The target was the large ribosomal subunit protein bL21.

Its sequence: MYAIIKTGGKQIKVEEGQTVYIEKLAAEAGETVTFEDVLFVGGDNVKVGNPTVEGATVTAKVEKQGRAKKITVFRYKPKKNVHKKQGHRQPYTKVTIEKINA

The starting nanobody, numbered sequentially along its chain: QVQLVESGGGLVQAGDSLTLSCAASGRTDSIIDMGWFRQHPGKEREFVASIDVEKDKTYYADSVKGRFTISRDDVKNMVYLQMNSLKPEDTAVYYCAAFSLSRDGDGYEFSPYWGQGTQVTVSS

This is the structural model for those sequences.
């Protein structure tokens, strides 16, 4: 059984027991978080969201908060007002998927 | 971006067999799951069978286990539903479905696609 969830404006495929990195959540390590934006549940009883699957949730344990490696952001089309090039480390939350409740 | 066309429906007697076919075209490389759903008159669409494309694993609703078999031909982008031992309660419009998860920048975009449906009628 797997689910497609939306969190932090991004969609990801998750399975129970899987560890994933997602957009930063305001949660502490050891907390359980609940994702309510479930778009699809695959497996033994497929459920298709319109746009979300009513009553479906995914619970996960927060493993840690962190930041991705530093990256340099470039604009591929170089039209500039005042150009600022900064090092950026994307904040993330590492979670382990505990349960898909469908 | 994904088009699905079903065929193979019709009128049969209880105990007969039918094979439904679904041709997928368009952007089929992002499909993660394909399957069949059915809609009885006045009811909501219900799950019948599916294939997890990544794991090549099949799933069935309890009401069709042992009677229906889903299969896929990757080269032809075809999905089939072999329906054996048909019962009057199998009468429904059968829809092919494909579910895609495609890259969109640094994330993914989930999209469901549906065929137009094919009628299966099982007389007693």
């Amino acid at each position: 059984m797997y689910a497609i969830i939306k969190t932090g404006g991004k969609q990801i495929k998750v399975e129970e027991g899987q560890t994933v990195y997602i957009e930063k959540l305001a949660a502490e390590a050891g907390e359980t978080v609940t994702f309510e934006d479930v778009l699809f549940v695959g497996g033994d009883n497929v459920k298709v969201g319109n746009p979300t699957v009513e009553g479906a949730t995914v619970t996960a344990k927060v493993e840690k908060q962190g930041r991705a490696k530093k990256i340099t952001v470039f604009r591929y089309k170089p039209k500039k007002n005042v150009h600022k090039k900064q090092g950026h480390r994307q904040p993330y939350t590492k979670v382990t998927i505990e349960k898909i409740n469908a | 971006q994904v088009q699905l066309v079903e065929s193979g429906g019709g009128l049969v007697q209880a105990g007969d067999s039918l094979t439904l076919s679904c041709a997928a075209s368009g952007r089929t490389d992002s499909i993660i799951d394909m399957g069949w759903f059915r809609q009885h008159p006045g009811k909501e669409r219900e799950f019948v069978a599916s294939i997890d494309v990544e794991k090549d694993k099949t799933y069935y609703a309890d009401s069709v286990k042992g009677r229906f078999t889903i299969s896929r031909d990757d080269v032809k982008n075809m999905v089939y539903l072999q329906m054996n031992s048909l019962k009057p309660e199998d009468t429904a419009v059968y829809y092919c479905a494909a579910f895609s998860l495609s890259r969109d920048g640094d994330g993914y975009e989930f999209s469901p696609y549906w065929g137009q449906g094919t009628q299966v009628t099982v007389s007693s």

Every structure and binding outcome that follows was predicted by computation rather than measured.

The first variant changed Pro112 to Ile in the binder's CDR3, where the proline grazed target Val48. It was predicted to stick to the target worse than the reference, meaning the best design so far, here the starting nanobody. Isoleucine gave no reliable pose to inspect, but proline's ring may have helped hold the loop in shape.

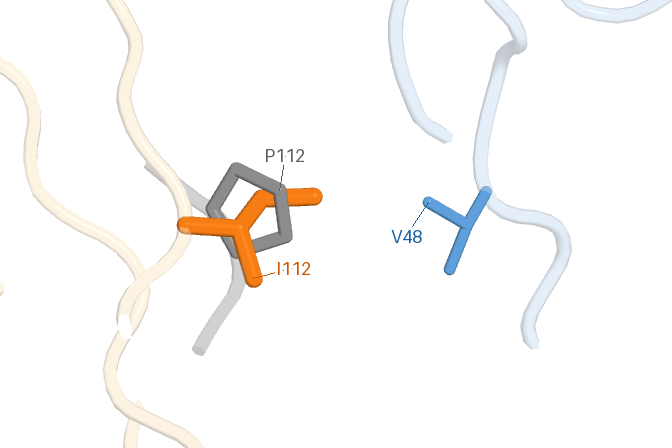
Pro112 to Ile beside target Val48, with the old side chain in gray, the new one in orange and the target in blue. Each close-up shows one of several predicted models, with close polar atoms joined by dashes; the text counts only contacts that most of the models share.

Next came Phe99 to Gly, also in CDR3, where the ring rested against target Phe40 and Val48. In the model, this binder engaged the target less tightly than the reference did. Its placement was uncertain, though removing the side chain presumably left a hole over those hydrophobic residues.

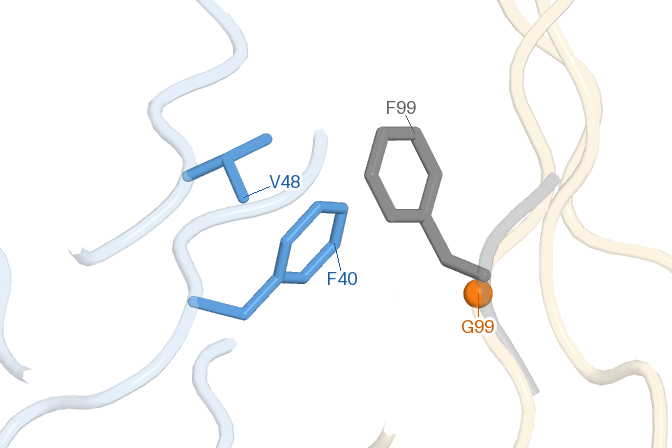
Phe99 to Gly, with target Phe40 and Val48.

Further along CDR3, the edit Glu109 to Val replaced a residue that only brushed target Gln11. The prediction placed it far above the reference, and it became the new reference. Valine made just as little contact with Gln11, but binder Asp33 now lay against target Phe40. Shedding a charge, or stiffening the loop with a branched side chain, may have let the binder seat better.

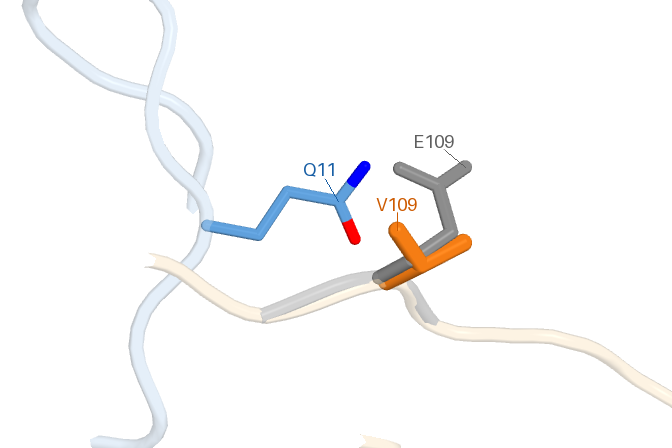
Glu109 to Val, with target Gln11.

In CDR2, Asp52 to Glu lengthened a side chain that just reached target Tyr2. By the model's account, this likely had little effect on binding, and the reference stayed. Glutamate packed against Tyr2 but also approached the negative charge of target Glu15, so gain and cost may have cancelled.

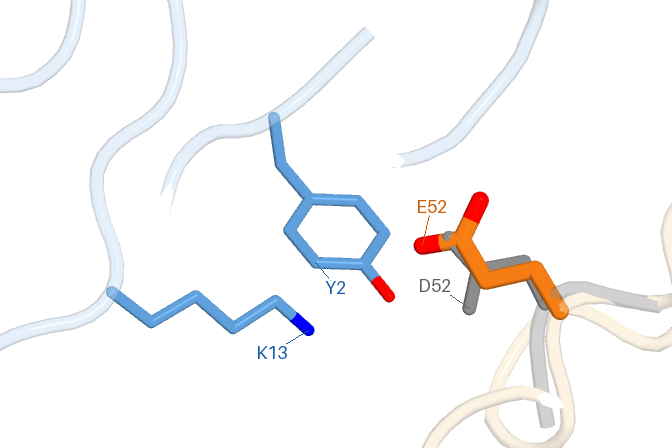
Asp52 to Glu, with target Tyr2 and Lys13.

The next variant changed Lys55 to Arg in CDR2, where the lysine formed a salt bridge with target Glu15. Owing to this edit, the predicted complex weakened greatly. Arginine kept the bridge but came close to the positive charge of target Lys13. Repulsion was a plausible cause: even an edit that conserves a charge can move it next to a different neighbour.

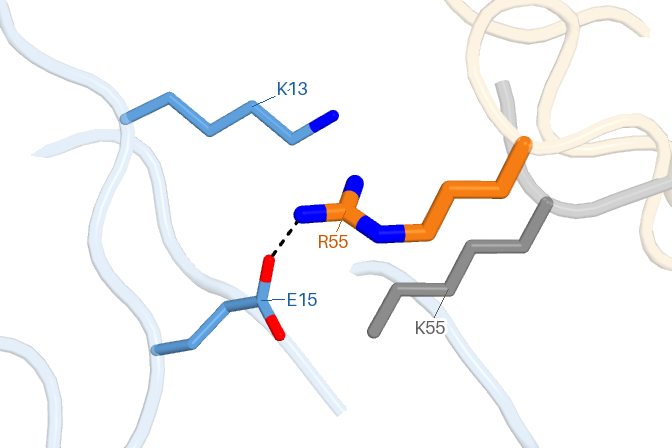
Lys55 to Arg, with target Lys13 and Glu15.

Two CDR3 edits then came together, Val109 to Tyr and Pro112 to Leu, at positions lightly touching target Gln11 and Val48, respectively. The binder bearing both was predicted to stick far worse than the reference. No trustworthy pose emerged. Losing the proline had been unfavorable before, but the bulky tyrosine could also have contributed.

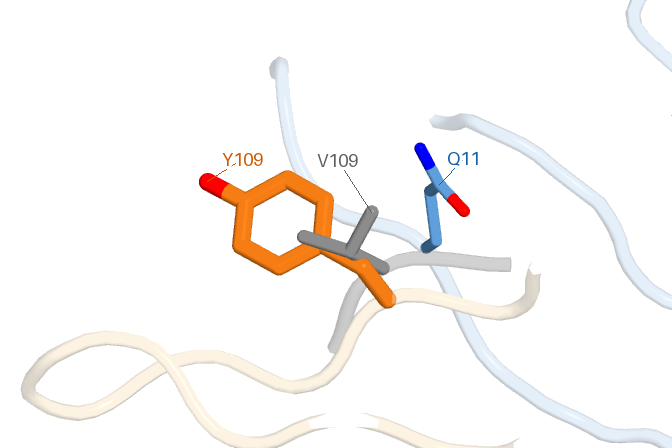
Val109 to Tyr near target Gln11, with the variant laid onto the earlier design's pose.

Back in CDR2, Tyr59 to Trp enlarged a ring that lay against the target loop at Gly43 and Asp44. The modelled binder engaged the target far less tightly than the reference did. It could not be placed with confidence; perhaps the larger ring did not fit so close to the target's backbone.

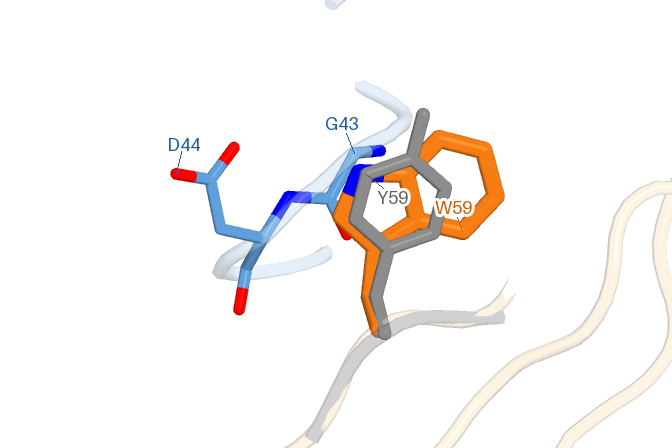
Tyr59 to Trp, superimposed on the earlier pose beside target Gly43 and Asp44.

Another variant combined Ser50 to Lys in CDR2 with Phe110 to Leu in CDR3. The serine skimmed target Gly43 and Val46, while the phenylalanine nestled against target Ile4, Leu39 and Phe40 and made a backbone hydrogen bond to Gln11. The computation put the pair far below the reference. With no dependable pose, either a crowded lysine or the loss of the aromatic ring could have been responsible.

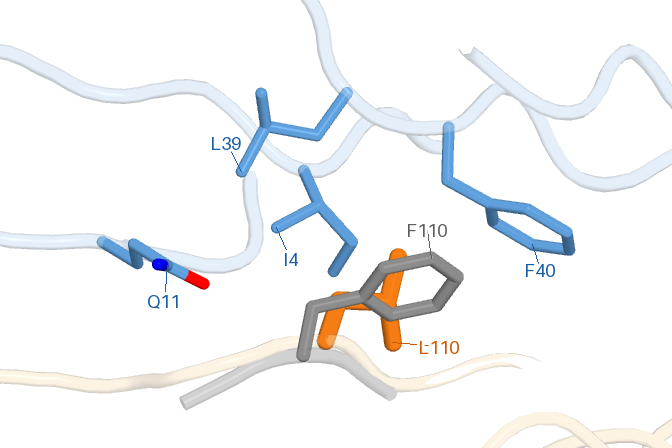
Phe110 to Leu, overlaid on the earlier pose with target Ile4, Gln11, Leu39 and Phe40.

Phe110 to Tyr added a hydroxyl to that same ring, amid target Ile4, Leu39 and Phe40. According to the model, this likely diminished binding by a wide margin. The binder found no convincing position. A hydroxyl is costly to bury without a hydrogen-bond partner, and these greasy side chains would have offered none.

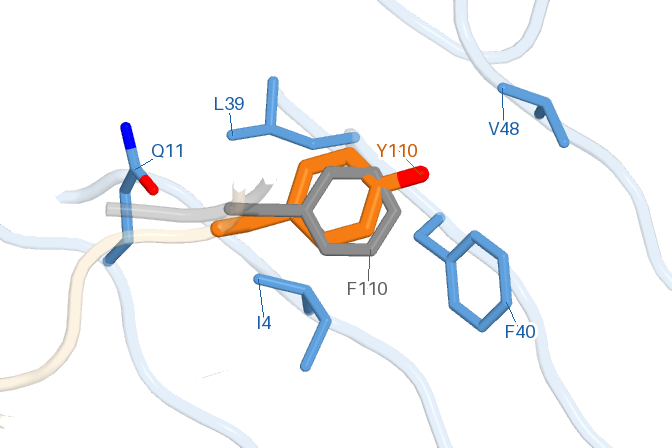
Phe110 to Tyr, with target Ile4, Gln11, Leu39, Phe40 and Val48.

The next pair was Ile32 to Asp in CDR1 and Asp106 to Ser in CDR3. The isoleucine leaned on target Tyr2, and Asp106 formed a salt bridge with target Lys10. With these edits, the computed complex weakened sharply. Its geometry was unresolved, and since one edit put a charge at a hydrophobic contact while the other removed a paired charge, neither could be singled out.

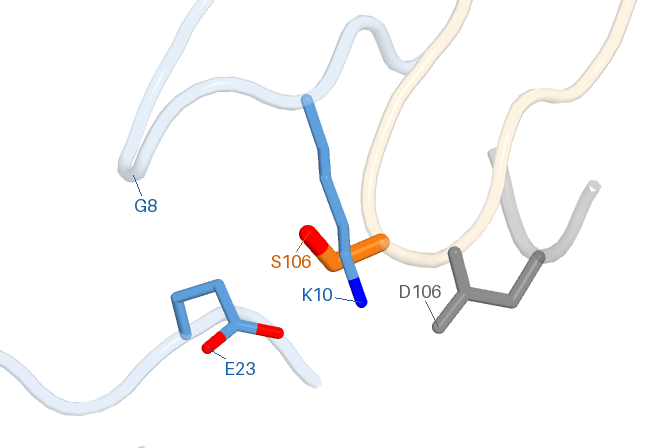
Asp106 to Ser, laid onto the earlier pose with target Gly8, Lys10 and Glu23.

Then Lys55 to Arg appeared alongside Leu101 to Phe in CDR3. In the reference, the lysine paired with target Glu15 and the leucine touched target Ile4. This binder was predicted to stick better than the reference, and both edits were carried forward. Arginine again bridged to Glu15 while sitting near target Lys13, and the new ring spread across target Ile4, Gln11, Ile12 and Lys13. Because arginine alone had done so poorly on the same background, the gain pointed to Phe101, probably through its broader cover of the target's strands.

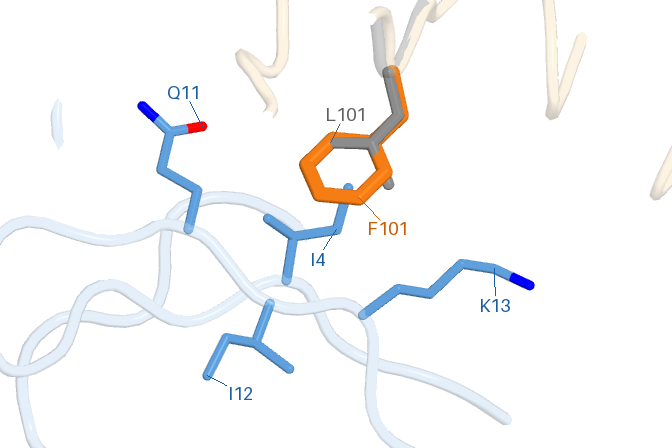
Leu101 to Phe, with target Ile4, Gln11, Ile12 and Lys13.

On this new reference, Phe110 to Leu was tried alone. The phenylalanine contacted target Ile4 and Phe40, with its backbone bonded to Gln11. The variant was expected to engage the target far less tightly than the reference did. No clear binding arrangement appeared. Leucine is hydrophobic too, so the site seemed to need the ring's size and flatness as well.

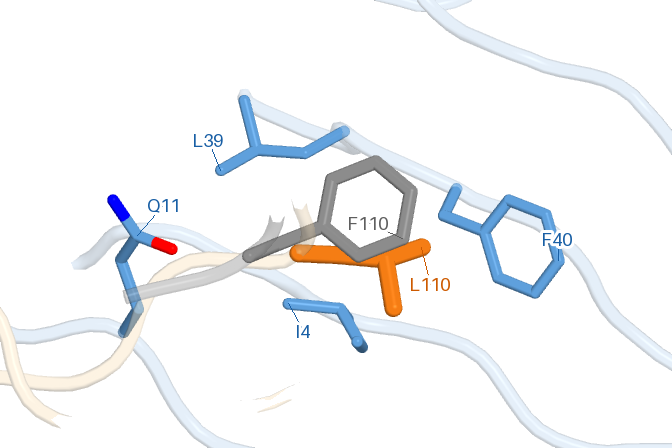
Phe110 to Leu, superimposed on the earlier pose among target Ile4, Gln11, Leu39 and Phe40.

In CDR1, Met34 to Val altered a residue with no consistent target contact. The prediction ranked it above the reference, which it replaced. Valine made no steady contact either, but binder Asp33 and Ser50 both gained hydrogen bonds to the backbone of target Gly43. The effect was probably indirect, with repacking inside the nanobody adjusting the residues that faced the target.

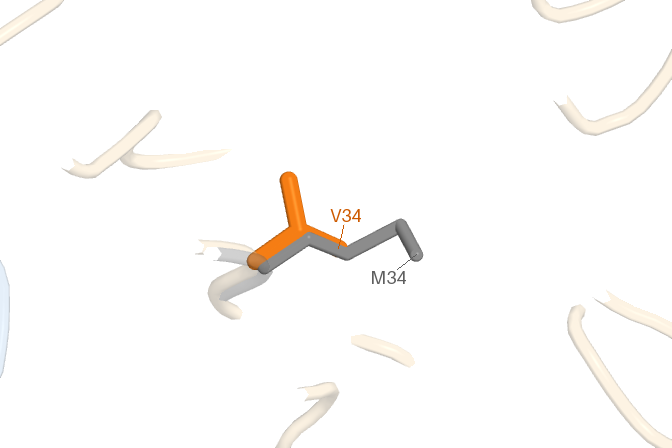
Met34 to Val, with no target residue close enough to be drawn.

Next door, Asp33 to Lys reversed a charge. The aspartate hydrogen-bonded to target Tyr2 and the Gly43 backbone, and lay against Phe40. From what the model said, the edit likely diminished binding greatly. Lysine touched target Phe40 and Val46 but made neither hydrogen bond. Binder Ser50 also lost its bond to Gly43, and binder Glu54 its salt bridge with target Lys13. Replacing a short hydrogen-bond acceptor with a long donor apparently disturbed the surrounding polar network.

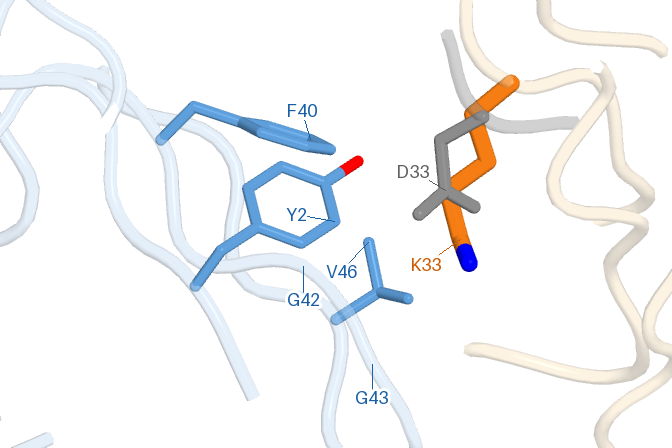
Asp33 to Lys, with target Tyr2, Phe40, Gly42, Gly43 and Val46.

Phe110 to Leu then came up on the reference carrying Val34, where the phenylalanine still met target Ile4 and Phe40 and bonded through its backbone to Gln11. Owing to the edit, the modelled complex became much weaker. The pose was again uncertain, suggesting that the new bonds to target Gly43 could not make up for the ring.

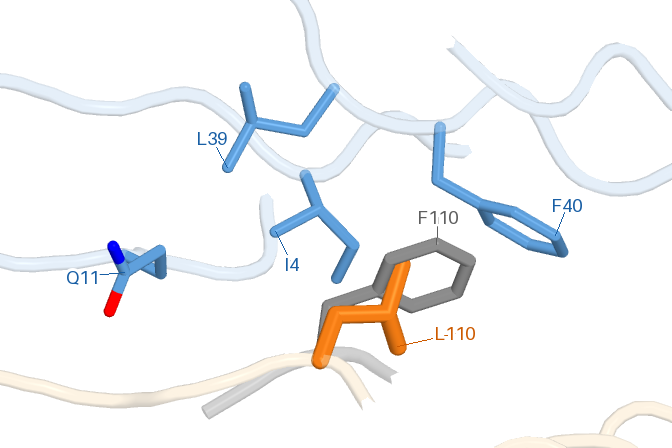
Phe110 to Leu, with target Ile4, Gln11, Leu39 and Phe40.

Another CDR3 variant joined Tyr108 to His with Phe110 to Val. The tyrosine made only glancing contact with target Gln11, and the phenylalanine sat against target Ile4 and Phe40 as before. This binder was predicted to stick far worse than the reference. It had no well-defined pose. Valine falling short of the hydrophobic patch would have fitted the leucine results, although the histidine's share was never isolated.

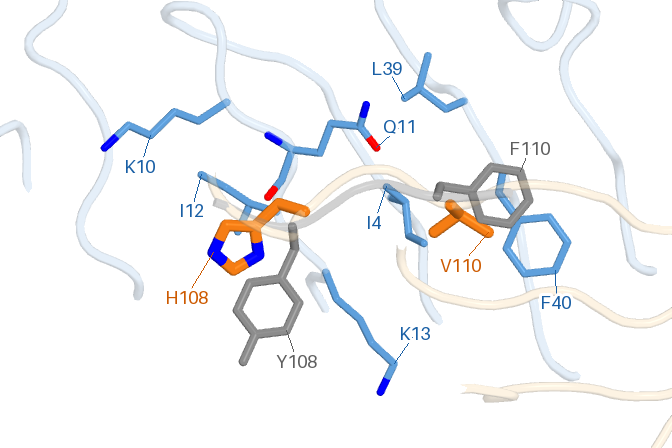
Phe110 to Val and Tyr108 to His, overlaid on the earlier pose with target residues including Ile4, Gln11, Leu39 and Phe40.

In CDR2, Tyr59 to Thr put a small side chain where the ring had covered target Gly43 and Asp44. In the prediction, this binder engaged the target far less tightly than the reference did. Threonine retained only Asp44, and although binder Asp52 now packed against Gly43, binder Ser50 lost its hydrogen bond there. Together with the tryptophan result, this suggested that tyrosine's size and shape suited the loop.

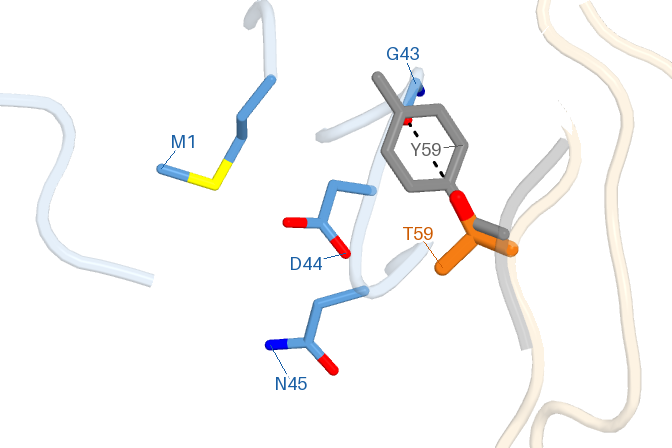
Tyr59 to Thr, with target Met1, Gly43, Asp44 and Asn45.

The best design overall therefore carried Met34 to Val, Lys55 to Arg, Leu101 to Phe and Glu109 to Val. It was predicted to bind far better than the starting nanobody, and its interface was modelled with confidence.

Its sequence: QVQLVESGGGLVQAGDSLTLSCAASGRTDSIIDVGWFRQHPGKEREFVASIDVERDKTYYADSVKGRFTISRDDVKNMVYLQMNSLKPEDTAVYYCAAFSFSRDGDGYVFSPYWGQGTQVTVSS

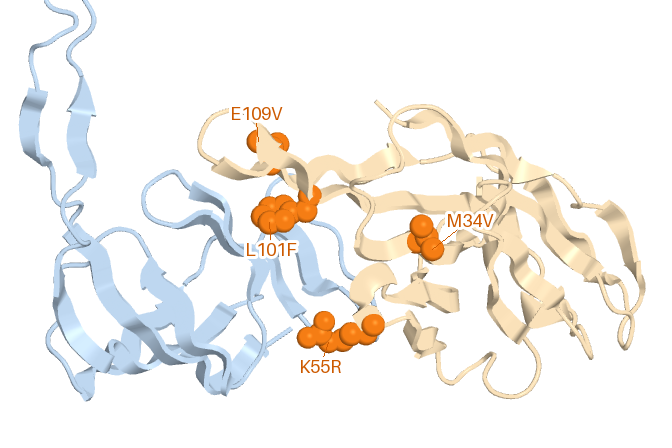
The whole final complex, with the target in pale blue, the binder in pale orange and the side chains that differ from the start as orange spheres.

So what did this target want from a binder? The predictions favored aromatic rings in CDR3 over its hydrophobic surface: Phe99 on target Phe40, Val46 and Val48, Phe101 across target Ile4 and Gln11 through Lys13, and Phe110 on target Ile4 and Phe40. The binder's framework residues Phe37, Phe47 and Trp114 extended that cover around target Val46 and Val48, though they were never varied.

Around this core, the predictions favored short hydrogen-bonding side chains, with binder Asp33 reaching target Tyr2 and joining Ser50 at the target's Gly43 backbone, and binder Tyr59 lying on the same loop. Binder Glu54 and Arg55 met opposite charges at target Lys13 and Glu15, although the arginine was carried forward only in company with Phe101. Valines at binder positions 34 and 109 and proline at 112 were also preferred, probably in part for shaping the loops.

The changes to avoid, as predicted, were stripping the ring from binder position 99, making 110 smaller or more polar, enlarging or shrinking 59, reversing the charge at 33, and bringing positive charge near target Lys13 with nothing to offset it.